The target was the cysteinyl-tRNA ligase anticodon binding domain-containing protein from Candidatus Magasanikbacteria.

Target sequence: MNKIKEKNISPIAYRFFLLQTHYRKQLNFSWEALEAAQNGLKKLQNKVLKLKNENEKIETKKIQADFLKIINDDLNMPEALALIWEAFKDQTIDYNTIIKFDTVLGLDLDQVQEKNIKIPTEVLSLLDQRKTAREKENWSESDRLRDEIKALGFVIKDTSEGQKIF

Starting minibinder sequence: SPSPAERARSVLDSLADAVIDGDAERAQRLIDRLNALDPEALSSIDKTDLIYGLIYVGVALPEDSPAVRSARRRLKRAIAQQ

A model of the two together, with the target as the first chain:
């Protein structure tokens, strides 16, 4: 356990690792399992950020009822996580719902920020070009640059405060 | 002097540190302190912090013991009251 600090594993990643096994069961620690949990947390954080940026509201009463039933079954966190991953796969969850679940999971999912994403210089240059295209009302160039940025793994949202990248 | 809630939060934070450090002896002392707290001290602690307290108590010692069972019972009761 002392090596958690030495390997730069975040406390939240350690929390996510602990949720993989029911608290009444023996936890089998390995550095491989802890690193897998950190990678899984990053994937979860990216999915939550995508929900936040898309900001679509959907009906989620069923998954909320299912989550509550699972939590009320002696804090069955592994099954709660399984429900969440299935909901992302099936697109049956929205941002407000995952944040509500996080009041139990304690993974600071509302703290995931696009500002913490390292943006390559190439992408920043494309963003500047797109801003100029939009100022000149060159919408075809704006769309081409959005597609080029998406091909590099980033998503743009146009807001009243300007373009935001994810 | 610290309030009962402040003492409870400090014990839970310290227990997390002891578990992360692998310091079983310190974790045992902190579990004993948790069991000595006024039961009402846990009522104002965030549900998430209580849940992780419940988890850390079970990680802290290699064997289930009366102190661990007592701490789990206290934390579960406080969680249920949220």
């Amino acid at each position: 356990m002392n090596k958690i600090k030495e390997k730069n594993i975040s406390p939240i990643a350690y929390r996510f690792f602990l949720l993989q096994t029911h608290y009444r069961k023996q936890l089998n620690f390995s550095w491989e399992a802890l690193e897998a949990a950190q990678n899984g947390l990053k994937k979860l954080q990216n999915k939550v950020l995508k929900l936040k940026n898309e900001n679509e509201k959907i009906e989620t009463k069923k998954i909320q009822a299912d989550f509550l039933k699972i939590i009320n079954d002696d804090l069955n966190m592994p099954e709660a996580l399984a429900l969440i991953w299935e909901a992302f796969k099936d697109q049956t969850i929205d941002y407000n719902t995952i944040i509500k679940f996080d009041t139990v999971l304690g993974l600071d999912l509302d703290q995931v920020q696009e500002k913490n994403i390292k943006i390559p210089t190439e992408v920043l240059s494309l963003l500047d070009q797109r801003k100029t295209a939009r100022e000149k009302e060159n919408w075809s160039e704006s769309d081409r640059l959005r597609d080029e940025i998406k091909a590099l793994g980033f998503v743009i949202k146009d807001t009243s405060e300007g373009q935001k990248i994810f | 002097s610290p309030s009962p809630a402040e003492r409870a939060r400090s014990v839970l934070d310290s227990l997390a540190d002891a578990v992360i450090d692998g310091d079983a002896e310190r974790a045992q002392r902190l579990i004993d302190r948790l069991n000595a707290l006024d039961p009402e001290a846990l009522s104002s602690i965030d549900k998430t912090d209580l849940i992780y307290g419940l988890i850390y108590v079970g990680v802290a010692l290699p064997e289930d013991s009366p102190a661990v069972r007592s701490a789990r019972r206290r934390l579960k009761r406080a969680i249920a009251q949220q």

All structures and binding effects described here were predicted by computation, and none was measured in the laboratory.

## Glutamate 63 to histidine

The first mutation placed histidine at binder Glu63, a loop residue with no stable target contact. The mutant was predicted to bind less strongly, so the starting design remained the parent. His63 made no lasting contact either. Binder Thr48, Tyr56 and Arg72 lost interactions, but nothing at the mutated site explained why.

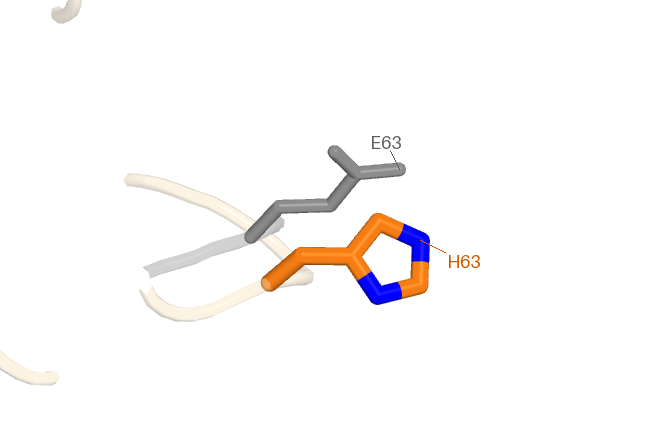
Glutamate 63 (gray) to histidine (orange), with target residues, blue in other close-ups, too distant to be drawn. Each close-up shows one of several predicted models, with close polar atoms joined by dashes; the discussion ignores those that don't recur across predictions.

## Aspartate 21 to asparagine

Binder Asp21, which formed a salt bridge from helix 1 to target Lys5, was changed to asparagine. Introduced into the parent, this produced a predicted loss in binding. The complex could not be modelled reliably, but since asparagine is similar in size and neutral, the negative charge probably mattered.

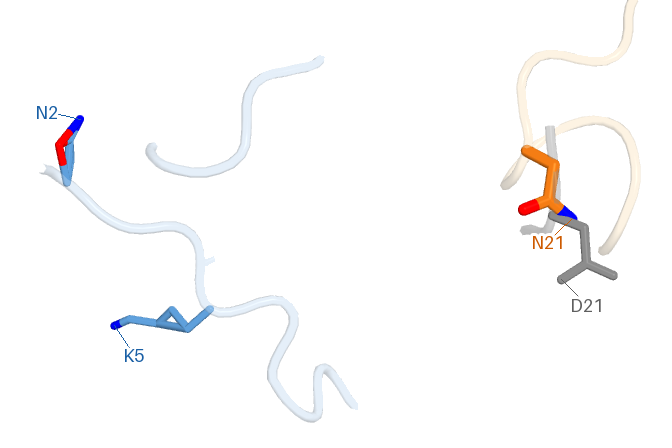
Aspartate 21 to asparagine, with target Asn2 and Lys5.

## Threonine 48 to methionine

In helix 3, binder Thr48 hydrogen-bonded to the backbone of target Thr103 and rested against Gly106. Introducing methionine greatly decreased the predicted affinity and left the binder's placement uncertain. Methionine lacks the hydroxyl and may have been too long to sit so near the target's backbone.

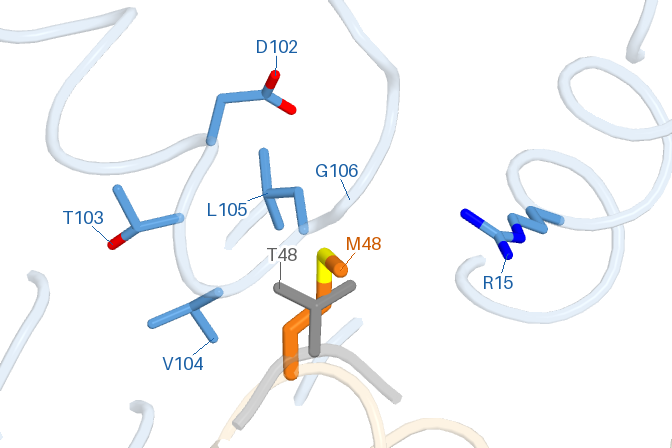
Threonine 48 to methionine, with target Arg15 and Asp102 through Gly106.

## Isoleucine 79 to valine

Binder Ile79, in helix 4, only grazed target Leu75. The valine mutant was expected to bind far less strongly, and gave no dependable model of the complex. So marginal a contact did not explain the size of the loss.

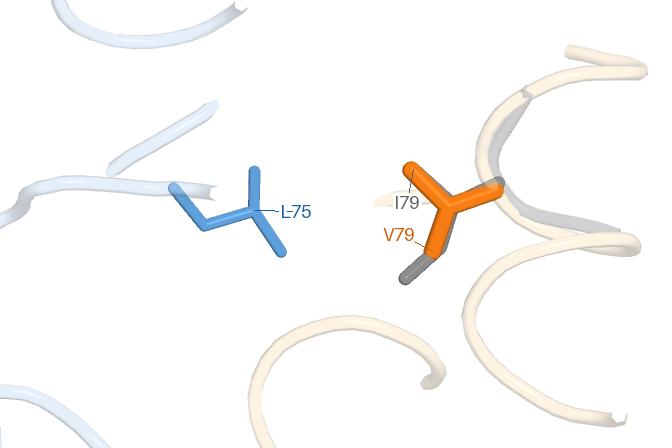
Isoleucine 79 to valine, with target Leu75.

## Tyrosine 52 to aspartate

Binder Tyr52, in helix 3, lay against target Arg15, Leu19 and Leu105 and hydrogen-bonded to the Leu105 backbone. Introduced into the parent, aspartate produced a large loss in predicted binding. No reliable arrangement emerged, but a short, charged side chain presumably could neither cover the leucines nor reach the backbone.

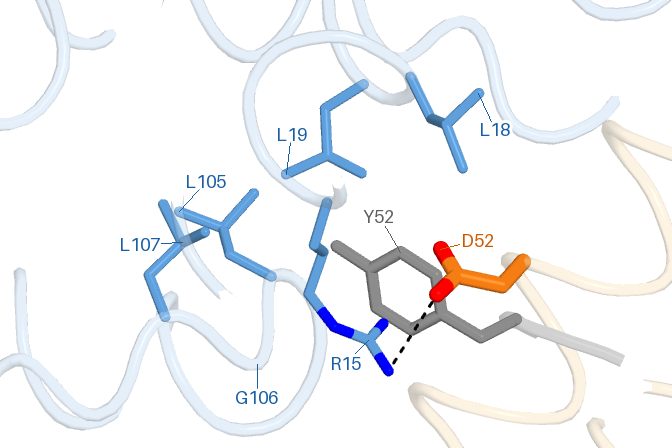
Tyrosine 52 to aspartate, with target Arg15, Leu18, Leu19 and Leu105.

## Tyrosine 56 to glutamate

One helical turn further along, binder Tyr56 leaned on target Tyr14 and Leu18. Introducing glutamate greatly increased the predicted affinity, and this mutant became the parent. Glu56 kept the Leu18 contact and hydrogen-bonded to Tyr14, suggesting that the target's hydroxyl was better served by a carboxylate than by another ring.

Changes elsewhere may have contributed. Binder Asp17 gained a hydrogen bond to the backbone of target Met1, and binder Asp21 a salt bridge with target Lys3. Binder Thr48 traded its hydrogen bond for packing against target Val104.

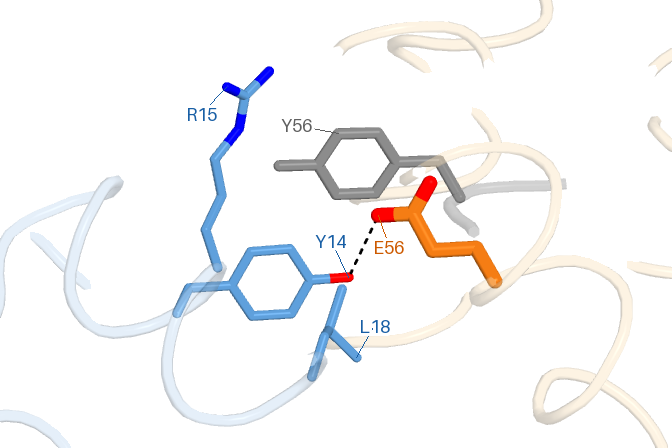
Tyrosine 56 to glutamate, with target Tyr14, Arg15 and Leu18.

## Valine 19 to tryptophan

Binder Val19, in helix 1, made only glancing contact with target Tyr14 and Leu27. The tryptophan mutant was predicted to bind less strongly and was not kept. Trp19 nevertheless met target Tyr14, Phe17, Leu18, Leu27 and Phe29 and hydrogen-bonded to the Leu27 backbone. A salt bridge from binder Asp64 to target Arg24 disappeared, but the contacts did not clearly explain the result.

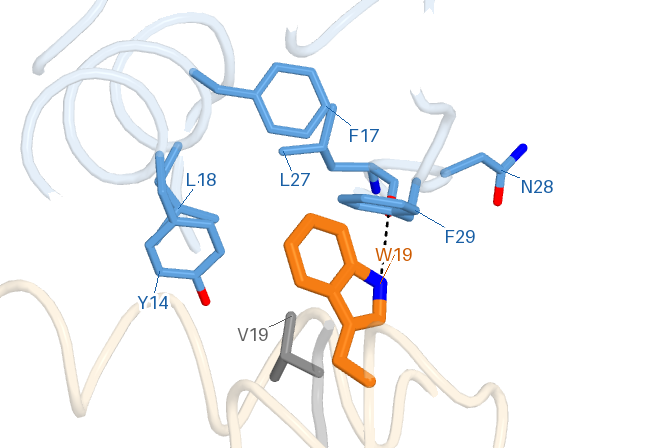
Valine 19 to tryptophan, with target Tyr14, Phe17, Leu18, Leu27 and Phe29.

## Valine 19 to arginine

The same lightly engaged valine was next replaced by arginine. In the parent, this produced a large loss in predicted binding. Arg19 merely brushed target Leu27, and binder Asp64 again lost its salt bridge. Together, the two mutants suggested that this largely hydrophobic site accommodated bulk poorly, and charged bulk worse.

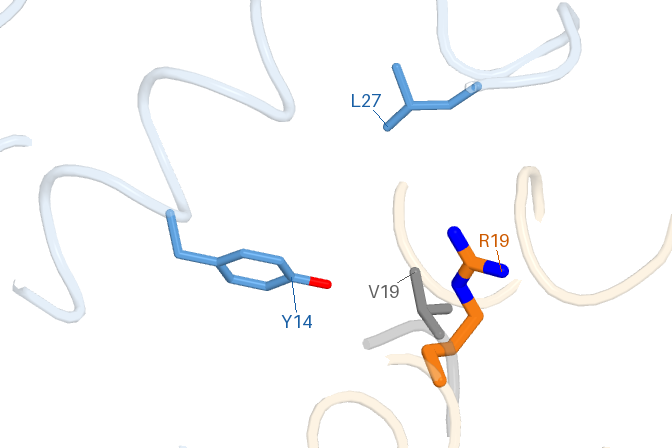
Valine 19 to arginine, with target Tyr14 and Leu27.

## Valine 59 to glycine

Binder Val59, in helix 3, sat against target Leu27. Introducing glycine increased the predicted affinity, and the mutation was carried forward with Glu56. Gly59 hardly reached Leu27, but binder Ala16, Ile20 and Ile55 gained packing against target Tyr14, Trp31 and Tyr23, respectively. Removing the side chain probably let helices 1 and 3 settle closer to the target. The salt bridge of binder Asp64 vanished here too, so it appeared dispensable.

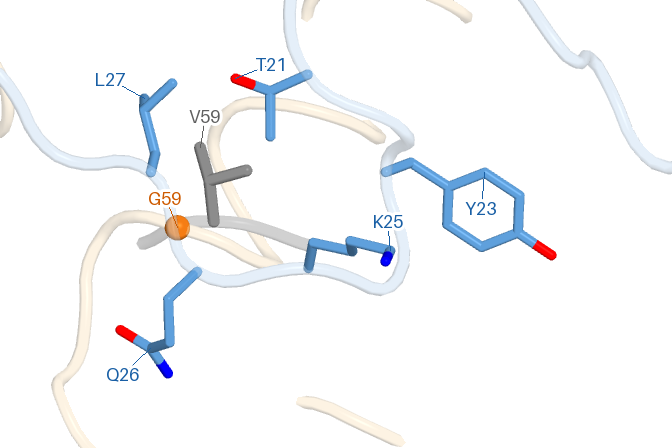
Valine 59 to glycine, with target Tyr23, Gln26 and Leu27.

## Glutamate 63 to histidine in a later parent

Binder Glu63, still without a stable target contact, was again changed to histidine. This mutant was expected to bind about as strongly as its parent and was not adopted. His63 found no partner, and binder Tyr52 lost its packing against target Leu105. The contacts did not explain why the mutation's effect depended on the parent.

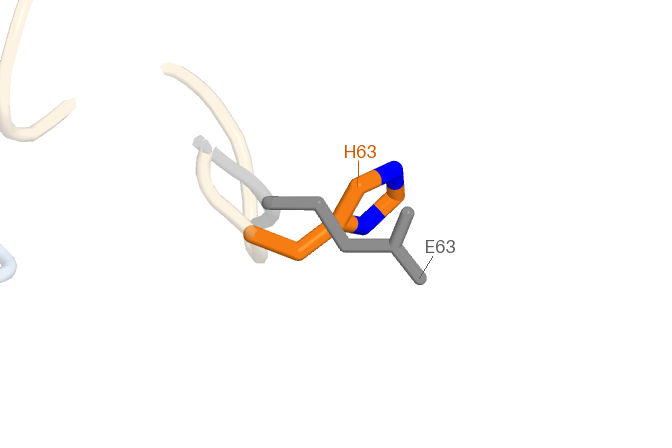
Glutamate 63 to histidine, with no target residue near enough to be drawn.

## Arginine 72 to leucine

In this parent, binder Arg72 in helix 4 lay against target Tyr23 and hydrogen-bonded to its backbone, close to the likewise positive target Arg24. Leucine produced a predicted gain in binding, and the mutant became the parent. Leu72 preserved the Tyr23 packing, while target Leu27 gained contact with binder Val19 and a backbone-to-backbone hydrogen bond with binder Gly59. Relief of charge repulsion probably helped to outweigh the lost hydrogen bond.

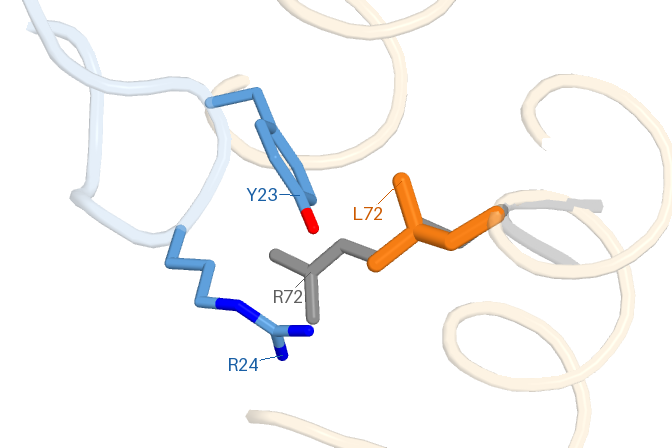
Arginine 72 to leucine, with target Tyr23 and Arg24.

## Leucine 54 to phenylalanine

Binder Leu54, in helix 3, also touched target Tyr23. Introducing phenylalanine decreased the predicted affinity, and the parent was retained. Phe54 met target Leu75 instead, and binder Ile55 and Leu72 both lost contact with Tyr23. The larger ring seemed to disrupt the aliphatic cluster around that tyrosine.

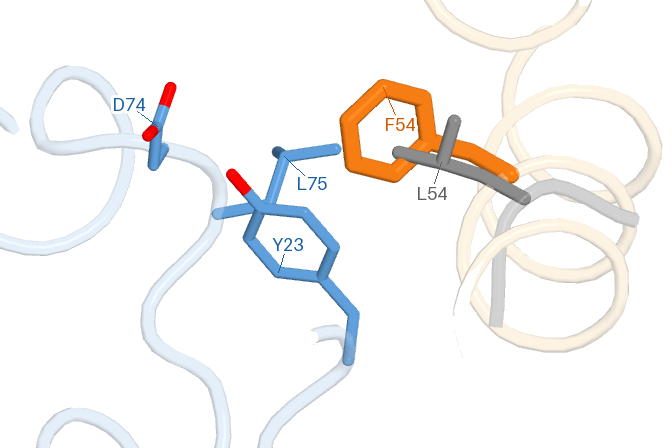
Leucine 54 to phenylalanine, with target Tyr23, Asp74 and Leu75.

## Leucine 61 to tryptophan

Binder Leu61, in a loop, skimmed target Gln26. The tryptophan mutant was predicted to bind less strongly. Trp61 held no stable contact, and binder Val19 no longer rested on target Leu27, so the added bulk may have disturbed nearby packing without supplying any of its own.

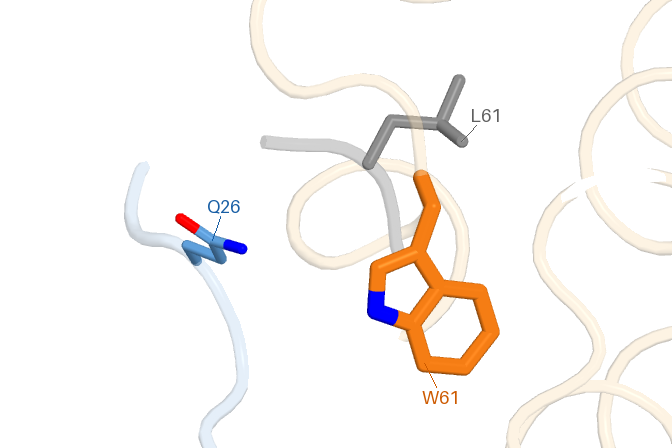
Leucine 61 to tryptophan, with target Gln26.

## Glycine 59 to valine

Binder Gly59, now hydrogen-bonded to the backbone of target Leu27, was returned to valine. Introduced into the parent, the reversion produced a predicted loss in binding, so glycine stayed. Val59 touched target Tyr23 and Leu27, but the hydrogen bond disappeared, as did packing by binder Ala16, Val19 and Ile20. This supported the inference that valine here propped helix 1 away from the target.

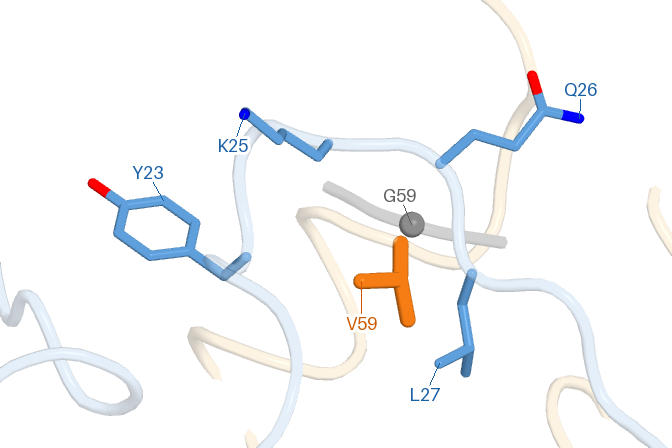
Glycine 59 to valine, with target Tyr23, Lys25, Gln26 and Leu27.

## Isoleucine 55 to alanine

Binder Ile55, in helix 3, spanned target Leu18 and Tyr23. Introducing alanine greatly decreased the predicted affinity. Ala55 reached only Leu18, and binder Val19 and Lys76 lost their packing against target Leu27 and Tyr23, respectively. The truncation probably left a gap in the hydrophobic center of the interface.

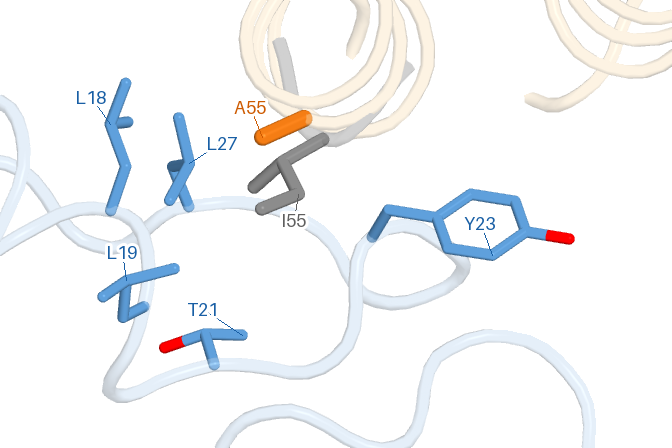
Isoleucine 55 to alanine, with target Leu18, Leu19, Tyr23 and Leu27.

## The final design and the target's preferences

The best design combined tyrosine 56 to glutamate, valine 59 to glycine and arginine 72 to leucine. It was predicted to bind far more strongly than the starting design, through a confidently modelled interface.

Final sequence: SPSPAERARSVLDSLADAVIDGDAERAQRLIDRLNALDPEALSSIDKTDLIYGLIEVGGALPEDSPAVRSALRRLKRAIAQQ

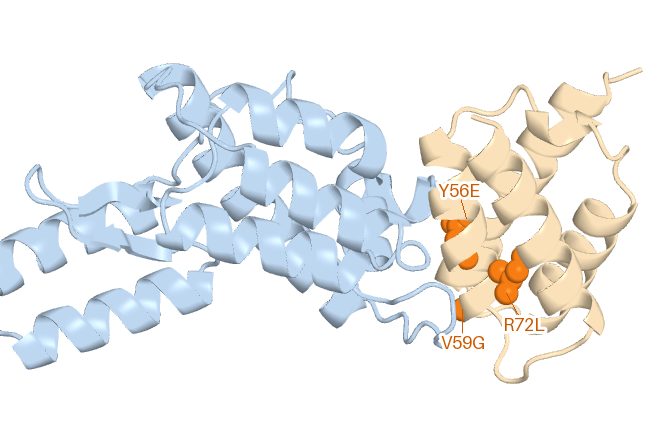
The final complex, with the target pale blue, the binder pale orange and the mutated side chains as orange spheres.

The predictions favored a hydrophobic center on binder helix 3, with tyrosine at 52 covering target Leu18, Leu19 and Leu105, and a large aliphatic residue at 55 bridging target Leu18 and Tyr23. Target Tyr23 was best flanked by leucines at binder positions 54 and 72, while binder Lys76 hydrogen-bonded to it and paired with target Asp74. Glycine at binder position 59 appeared to permit a close approach to target Leu27, with binder Ile20 lying against target Ile4, Tyr14, Phe29 and Trp31.

Around this center, the predictions favored threonine at binder position 48, glutamate at 56 facing target Tyr14, and aspartate at 21 near the target's N-terminal lysines. Binder Asp49, never varied, paired with target Arg15. The predictions disfavored aspartate at binder position 52, smaller side chains at 55 and 79, larger ones at 19, 48, 54, 59 and 61, and a positive charge at 72 beside target Arg24.